The target was a DsrE family protein from Actinomycetota.

Target sequence: MSDQTPTDAAGEPNTAPERAPAEAADPGRTIVLALGTAPKHGATVAALRLAHEAVQRGHQVAVYAYGDGVRVGAEGCPTGAYVREFIGEGADDGPVRWIVDGSDPRTSTQVPGVQRGDGSDLWRLIRAGDVVLGVTA

Starting minibinder sequence: SSFEDLFKQFAKGYNADDKVEKKADQQFYELLDAIDELLRESDGSSSSSRRSDRERRREIQRKIWELFQKFLQMMERAMEKADD

Predicted complex (target, then binder):
């Protein structure tokens, strides 16, 4: 019974048709960026460069934006246009996810494609990610 | 085009000094290579959940974290110079 491990990973479950195992098993090859710095901070720019180049190399990237980082994907912010391009308005299932801390009262309207999440989403990303990098001041 | 605008700000910090630009690029690509190495190994497999493999993966993750911190510090210094 507990030897069903192989069926959970590929999104083609032989026993679990409800997608839960495949989706709960985000690919173990995700780079997670916990982004806590404001749009004009050098660390934010560095993180965006890393995410861009990682995607070019075929990696998946998940960004969790919190603290001052909630502004990076916000409408009206200069970085928001990049975040929208990064997510890909028409690419929908591309290699990038952008999750903003929806529990932060400062979180404003985000560009299309940004998902709102909370600390349990961050924890899930950290547990599933192969590379987890914090971007702080 | 939005990425290009952000990258222009970024590149101004880099391009302010050829030596800084080359060093920062070298470290950045070393970071990317370390990430590639880790991800390629955990692409795996079935491979080896053995303790030594887990320890090696953990060591690569630590290396990645250290390279990333150095890259962030270099970028912050470069962006500071460009703003002046």
């Amino acid at each position: 019974m507990s030897d069903q491990t192989p069926t959970d990973a590929a999104g083609e479950p032989n026993t679990a048709p409800e997608r839960a195992p495949a989706e709960a098993a985000d690919p173990g090859r995700t780079i997670v960026l916990a982004l806590g710095t404001a749009p004009k901070h050098g660390a934010t720019v560095a993180a965006l460069r890393l995410a861009h180049e990682a995607v070019q190399r075929g990696h998946q990237v998940a960004v969790y934006a919190y603290g001052d980082g909630v502004r990076v994907g916000a409408e009206g912010c200069p970085t928001g246009a990049y975040v929208r391009e990064f997510i890909g308005e028409g690419a929908d299932d591309g290699p990038v996810r952008w999750i903003v801390d929806g529990s932060d009262p400062r979180t404003s309207t985000q560009v299309p494609g940004v998902q709102r999440g909370d600390g349990s989403d961050l924890w899930r990303l950290i547990r599933a990610g192969d590379v987890v990098l914090g971007v702080t001041a | 085009s939005s990425f290009e605008d952000l990258f222009k700000q970024f590149a101004k910090g880099y391009n302010a000094d050829d030596k800084v630009e080359k060093k920062a690029d070298q470290q950045f690509y070393e970071l990317l290579d370390a990430i590639d190495e880790l991800l390629r190994e955990s692409d795996g497999s079935s491979s080896s959940s053995r303790r030594s493999d887990r320890e090696r993966r953990r060591e690569i993750q630590r290396k990645i974290w250290e390279l990333f911190q150095k890259f962030l510090q270099m970028m912050e210094r470069a962006m500071e110079k460009a703003d002046d």

All structures and binding effects described here were computed, and however reasonable they appear, they are predictions rather than measurements.

The first design combined L31F, L32V, L39F and F68T in the binder, and predicted binding was much weaker than for the starting sequence, the initial template. Leu31, Leu32 and Phe68 had converged on target Leu50, while Leu39 had lain against target Arg29, Ile31, His59, Asp130 and Val131. The variant could not be placed reliably. Swapping leucines for bulkier or branched residues and removing an aromatic ring may have spoiled the fit, but no single change could be blamed.

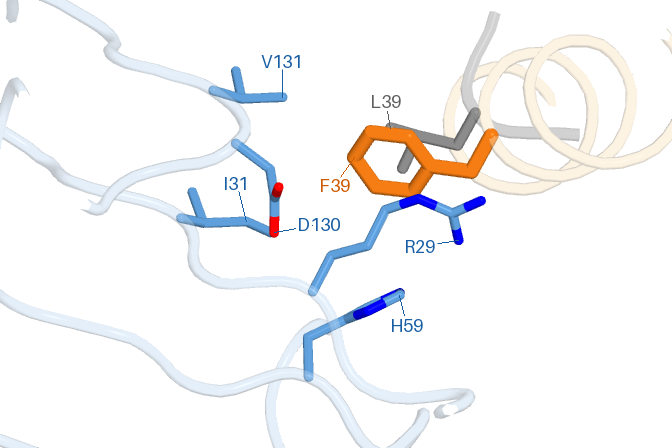
L39F is shown with target Arg29, Ile31, His59, Asp130 and Val131, with the old side chain gray, the new one orange and target residues blue. Each close-up shows one of several predicted models, with close polar atoms joined by dashes; a bond that most other predictions lack is treated as absent in the text.

D43E, in a binder loop, was disfavored by the calculation. Asp43 had made no consistent contact with the target, and the longer glutamate left the binding mode uncertain. The contacts offered no explanation.

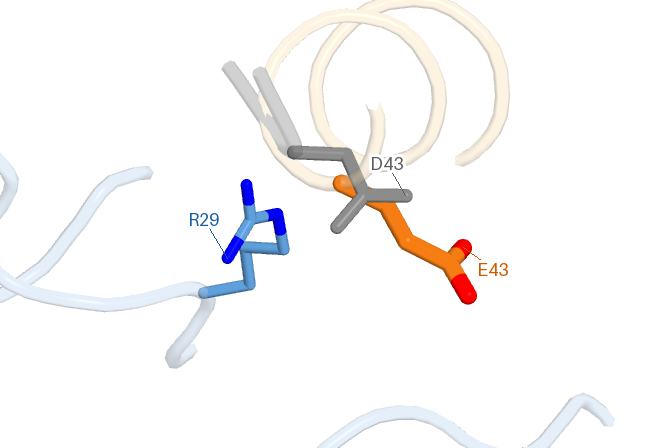
D43E is shown with target Arg29.

Pairing F10D with F68V was predicted to destabilize the complex greatly. Phe10, in binder helix 1, had touched target Val45, and Phe68, in helix 3, had covered target Leu50, Leu133 and Val135. No dependable arrangement emerged, plausibly because neither a charged aspartate nor a small valine could replace a ring on these nonpolar surfaces.

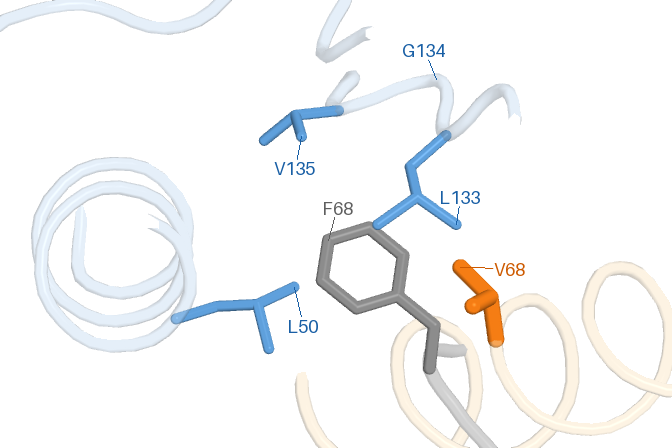
F68V is shown with target Leu50, Leu133, Gly134 and Val135.

With L32M, L39K, D43N and I64K, predicted binding was far weaker, and the complex could not be modelled with confidence. Binder Leu39 had contacted target Ile31 and Val131, and Ile64 had grazed target Val131 and Leu133. Putting lysines beside these hydrophobic strand residues was probably costly, although the other two changes may have contributed.

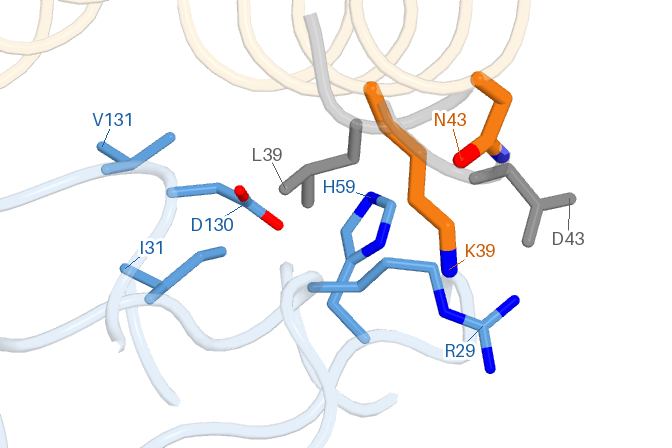
L39K and D43N, laid onto the earlier design's pose, are shown with target Arg29, Ile31, His59, Asp130 and Val131.

A design carrying S2A, F3A, L32R and L38F was disfavored, and its position on the target was unresolved. Binder Ser2 had met target Ala81 and Tyr82, Phe3 had rested on target His52 and Tyr82, and Leu38 had been peripheral. Likely liabilities were the loss of the Phe3 ring and an arginine replacing Leu32 next to the like-charged target Arg57.

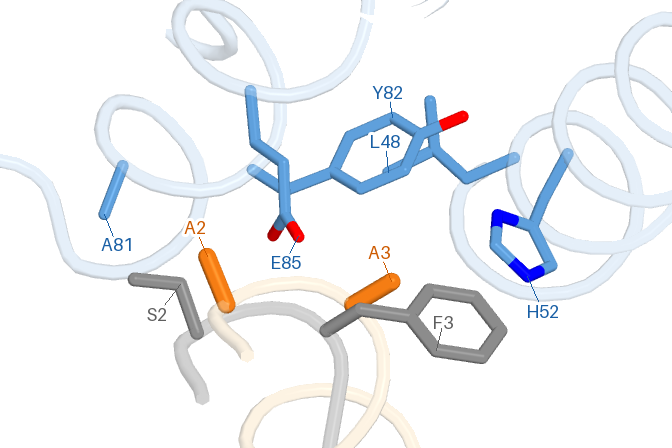
F3A and S2A are shown with target Leu48, His52, Ala81, Tyr82 and Glu85.

F28L, in binder helix 2, was predicted to stabilize the complex. Phenylalanine had contacted target Arg49, Leu50 and Glu53; leucine kept Arg49 and Leu50, and binder Leu32 now also reached target Ala54. The smaller side chain may have let the helices settle together more closely. This design became the template.

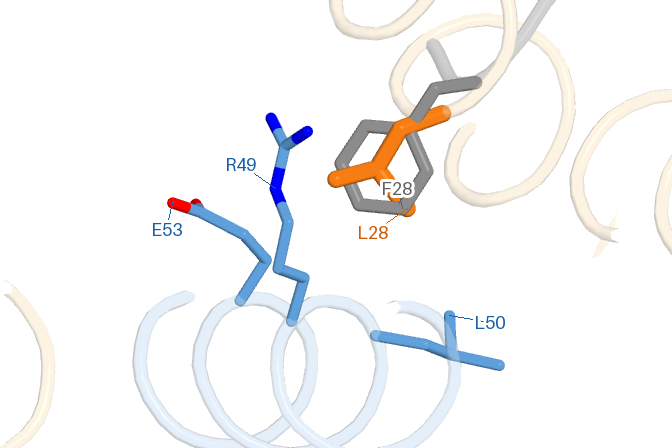
F28L is shown with target Arg49, Leu50 and Glu53.

Adding F7W and D36E gave stronger predicted binding. Trp7 lay against target Arg49 as phenylalanine had, offering a broader ring to the arginine. Glu36 retained the salt bridge to target Arg57 and the hydrogen bond to target His59, and its longer chain also rested against that histidine. Binder Leu28, Ile35 and Phe71 gained contacts with target Glu53, Val131 and Arg49, respectively. The two changes could not be credited separately, and both entered the template.

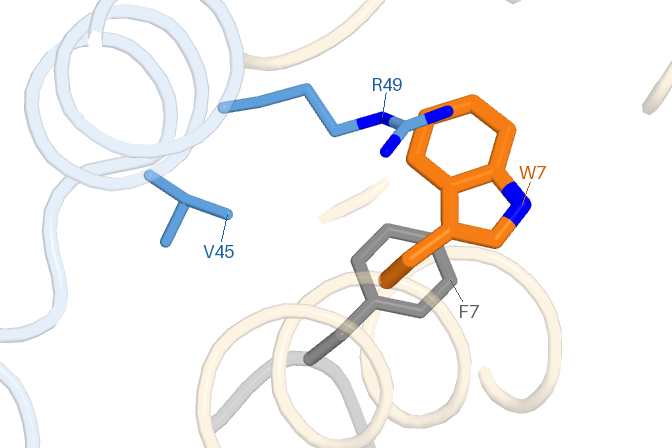
F7W is shown with target Val45 and Arg49.

The calculation strongly disfavored M75L, in binder helix 3. Leucine touched target Ala46 as methionine had, but the binder shifted, and its Glu76 came away from target Gly42 and Ala43, despite gains at target Val45 and Val131. In this template, a branched side chain may have fitted less easily than flexible methionine.

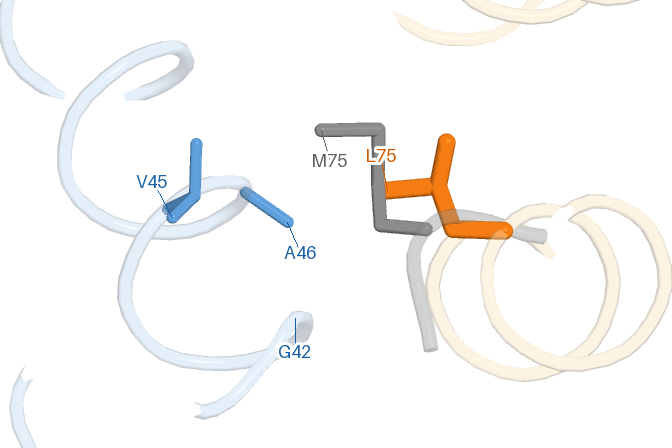
M75L is shown with target Gly42, Val45 and Ala46.

Predicted binding was weaker with L32T. Binder Leu32 had spanned target Leu50, Glu53, Ala54 and Arg57, whereas threonine kept only Glu53 and Arg57. The shorter, more polar residue apparently left the nonpolar part of this site uncovered.

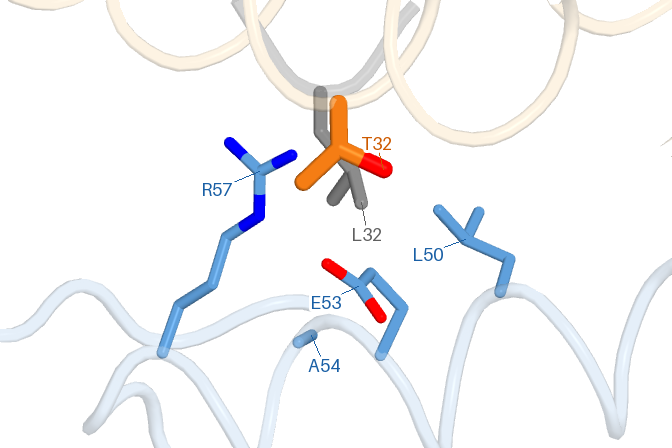
L32T is shown with target Leu50, Glu53, Ala54 and Arg57.

Together, L28P and Y29S were predicted to destabilize the complex severely. Pro28 still touched target Arg49 and Leu50 but lost Glu53, while Ser29 formed hydrogen bonds with target Arg57, which tyrosine had only brushed. The binder moved, its Ile35 left target Ile31 and Val131, and its Glu36 approached the like-charged target Asp26. Proline, lacking a backbone amide hydrogen, may have distorted helix 2.

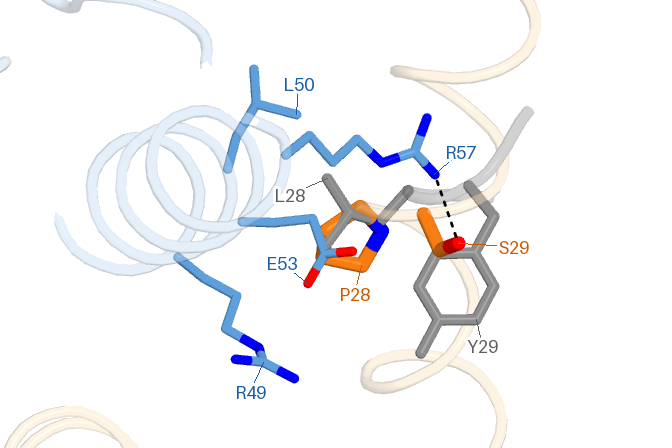
L28P and Y29S are shown with target Arg49, Leu50, Glu53 and Arg57.

The combination of E36D and M75A weakened predicted binding. Asp36 preserved the polar bonds to target Arg57 and His59 but no longer packed against the histidine. Ala75 still touched target Ala46, while binder Glu76 lost target Ala43. Either shortened side chain could have loosened the packing.

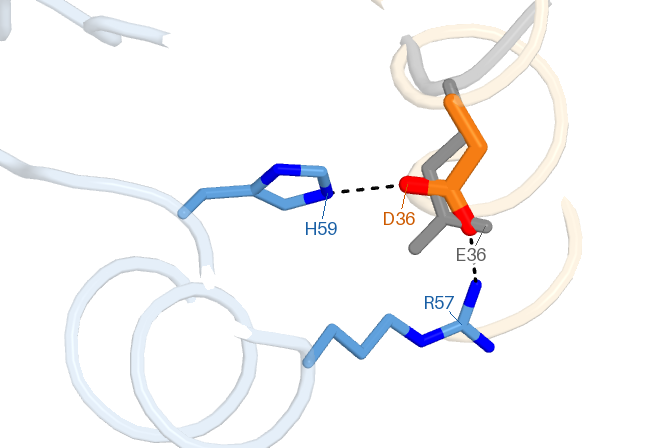
E36D is shown with target Arg57 and His59.

The design with F10W, A24I, L72A and M75L was favored by the calculation. Phe10 had no persistent contact in the template, whereas Trp10 reached target Pro39, Lys40, Val45, Pro78 and Thr79, where its large ring could cover proline and other nonpolar surfaces. Ile24 only skimmed target Arg49, and Ala72 kept the contact with target Ala43. Leu75 extended from target Ala46 to Val45 and Arg49. Because M75L alone had been strongly disfavored, its effect evidently depended on context; perhaps the smaller Ala72 made room. No change was isolated as the cause, and all four were carried into the template.

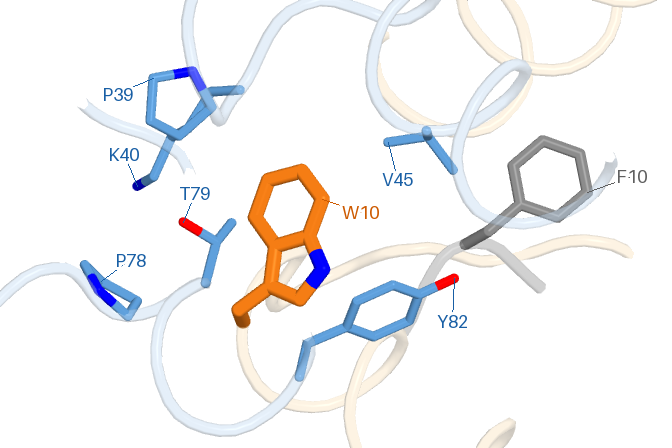
F10W, with the old binder laid onto the new pose, is shown with target Pro39, Lys40, Val45, Pro78, Thr79 and Tyr82.

L32D with E76K made predicted binding much weaker, and no credible placement was found. Aspartate put a negative charge where leucine had met target Leu50, Ala54 and the acidic Glu53. Lysine replaced a glutamate that had hydrogen-bonded to the backbone of target Gly42. Either change could have been responsible.

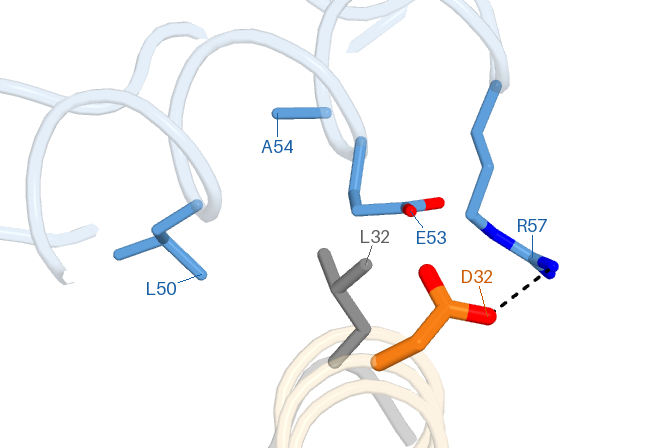
L32D is shown with target Leu50, Glu53, Ala54 and Arg57.

W7Q and E76Q left predicted binding essentially unchanged. Trp7 had contacted target Val45, Arg49 and Tyr82, whereas glutamine scarcely reached Arg49, and binder Trp10 lost target Pro39 and Lys40. Gln76 kept the bond to target Gly42 and added one to target His41, while binder Ser2 bonded to target Glu85. Gains and losses may have cancelled, and the template was retained.

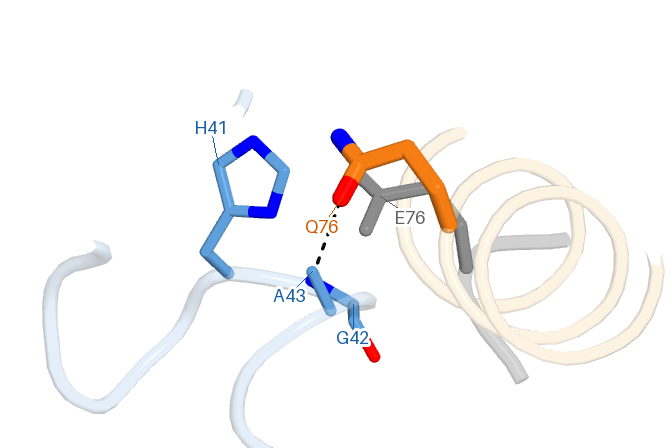
E76Q is shown with target His41, Gly42 and Ala43.

E21P, in binder helix 2, was predicted to destabilize the complex. Glu21 had formed a salt bridge with target Arg49, and proline made no lasting contact. Binder Leu6 also lost target Tyr82 and Glu85. The missing charge, a disturbed backbone or both could have accounted for the result.

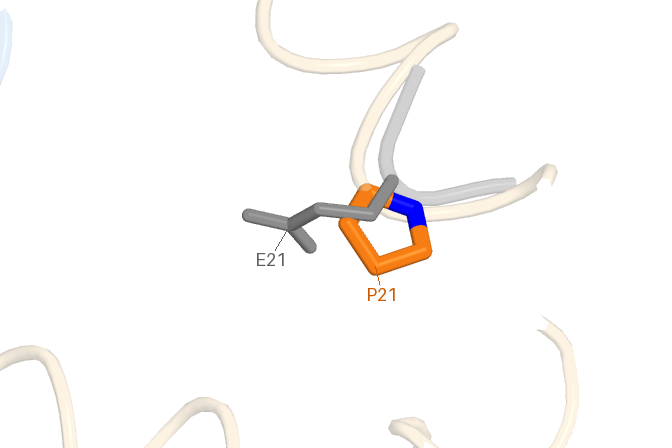
E21P is shown with the old binder laid onto the new pose and no target residue near enough to draw.

L38Y had no appreciable effect on predicted stability and was not adopted. Tyrosine contacted target Val131 just as leucine had, while binder Ile35 lost that contact. The ring found no new partner, suggesting that extra bulk was tolerated but offered little.

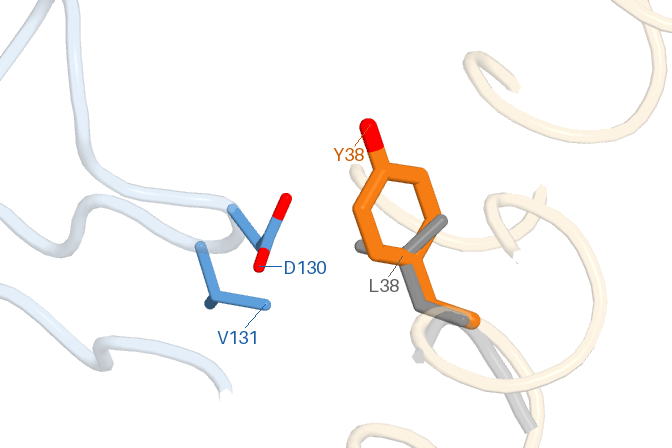
L38Y, with the old binder laid onto the new pose, is shown with target Asp130 and Val131.

The calculation was indifferent to F3Y combined with E76D. Tyr3 stayed on target His52 and Tyr82, exchanging Phe86 for Glu85. Asp76 kept the backbone hydrogen bond to target Gly42 but not the packing against it. These conservative changes preserved much of the local chemistry, and neither was kept.

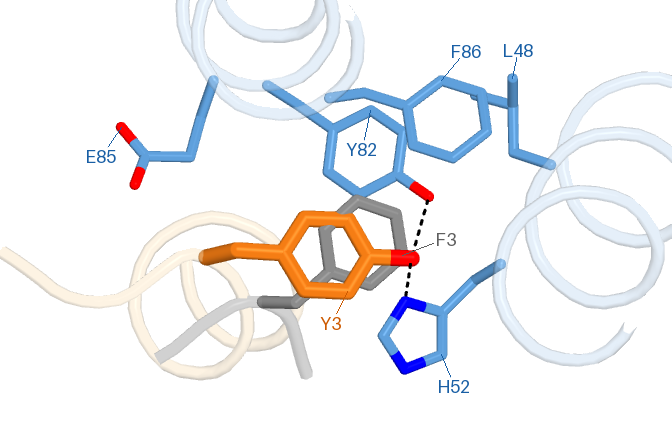
F3Y is shown with target Leu48, His52, Tyr82, Glu85 and Phe86.

The best design overall carried F7W, F10W, A24I, F28L, D36E, L72A and M75L. Its interface was modelled with confidence, and its predicted binding was far stronger than that of the starting sequence.

Final sequence: SSFEDLWKQWAKGYNADDKVEKKIDQQLYELLDAIEELLRESDGSSSSSRRSDRERRREIQRKIWELFQKFAQMLERAMEKADD

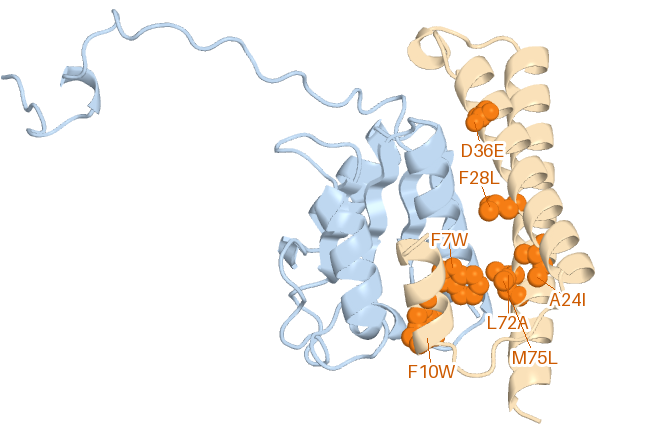
The final complex is shown with the target pale blue, the binder pale orange and side chains differing from the start as orange spheres.

Overall, the predictions favored a hydrophobic center on target Leu50 and the neighboring strands, supplied by binder Leu28, Leu31, Leu32, Ile35, Leu39 and Phe68. Single changes supported leucine over phenylalanine at position 28 and over threonine at 32. Binder helix 1 presented aromatic residues, with Phe3 on target His52 and Tyr82, Trp7 on Arg49 and Trp10 near Pro39 and Pro78, although Trp7 was replaceable alongside E76Q.

Acidic binder residues complemented the target's arginines: Glu21 and Asp25 at Arg49, Asp33 and Glu36 at Arg57, and Asp43 at Arg29. Binder position 76 accepted glutamate, glutamine or aspartate as a hydrogen-bond partner for target Gly42, while Leu75 was favored only alongside other changes. The calculations argued against prolines in helix 2 and, mostly through combined changes, against charges at binder positions 32 and 39 or small residues in place of Phe68.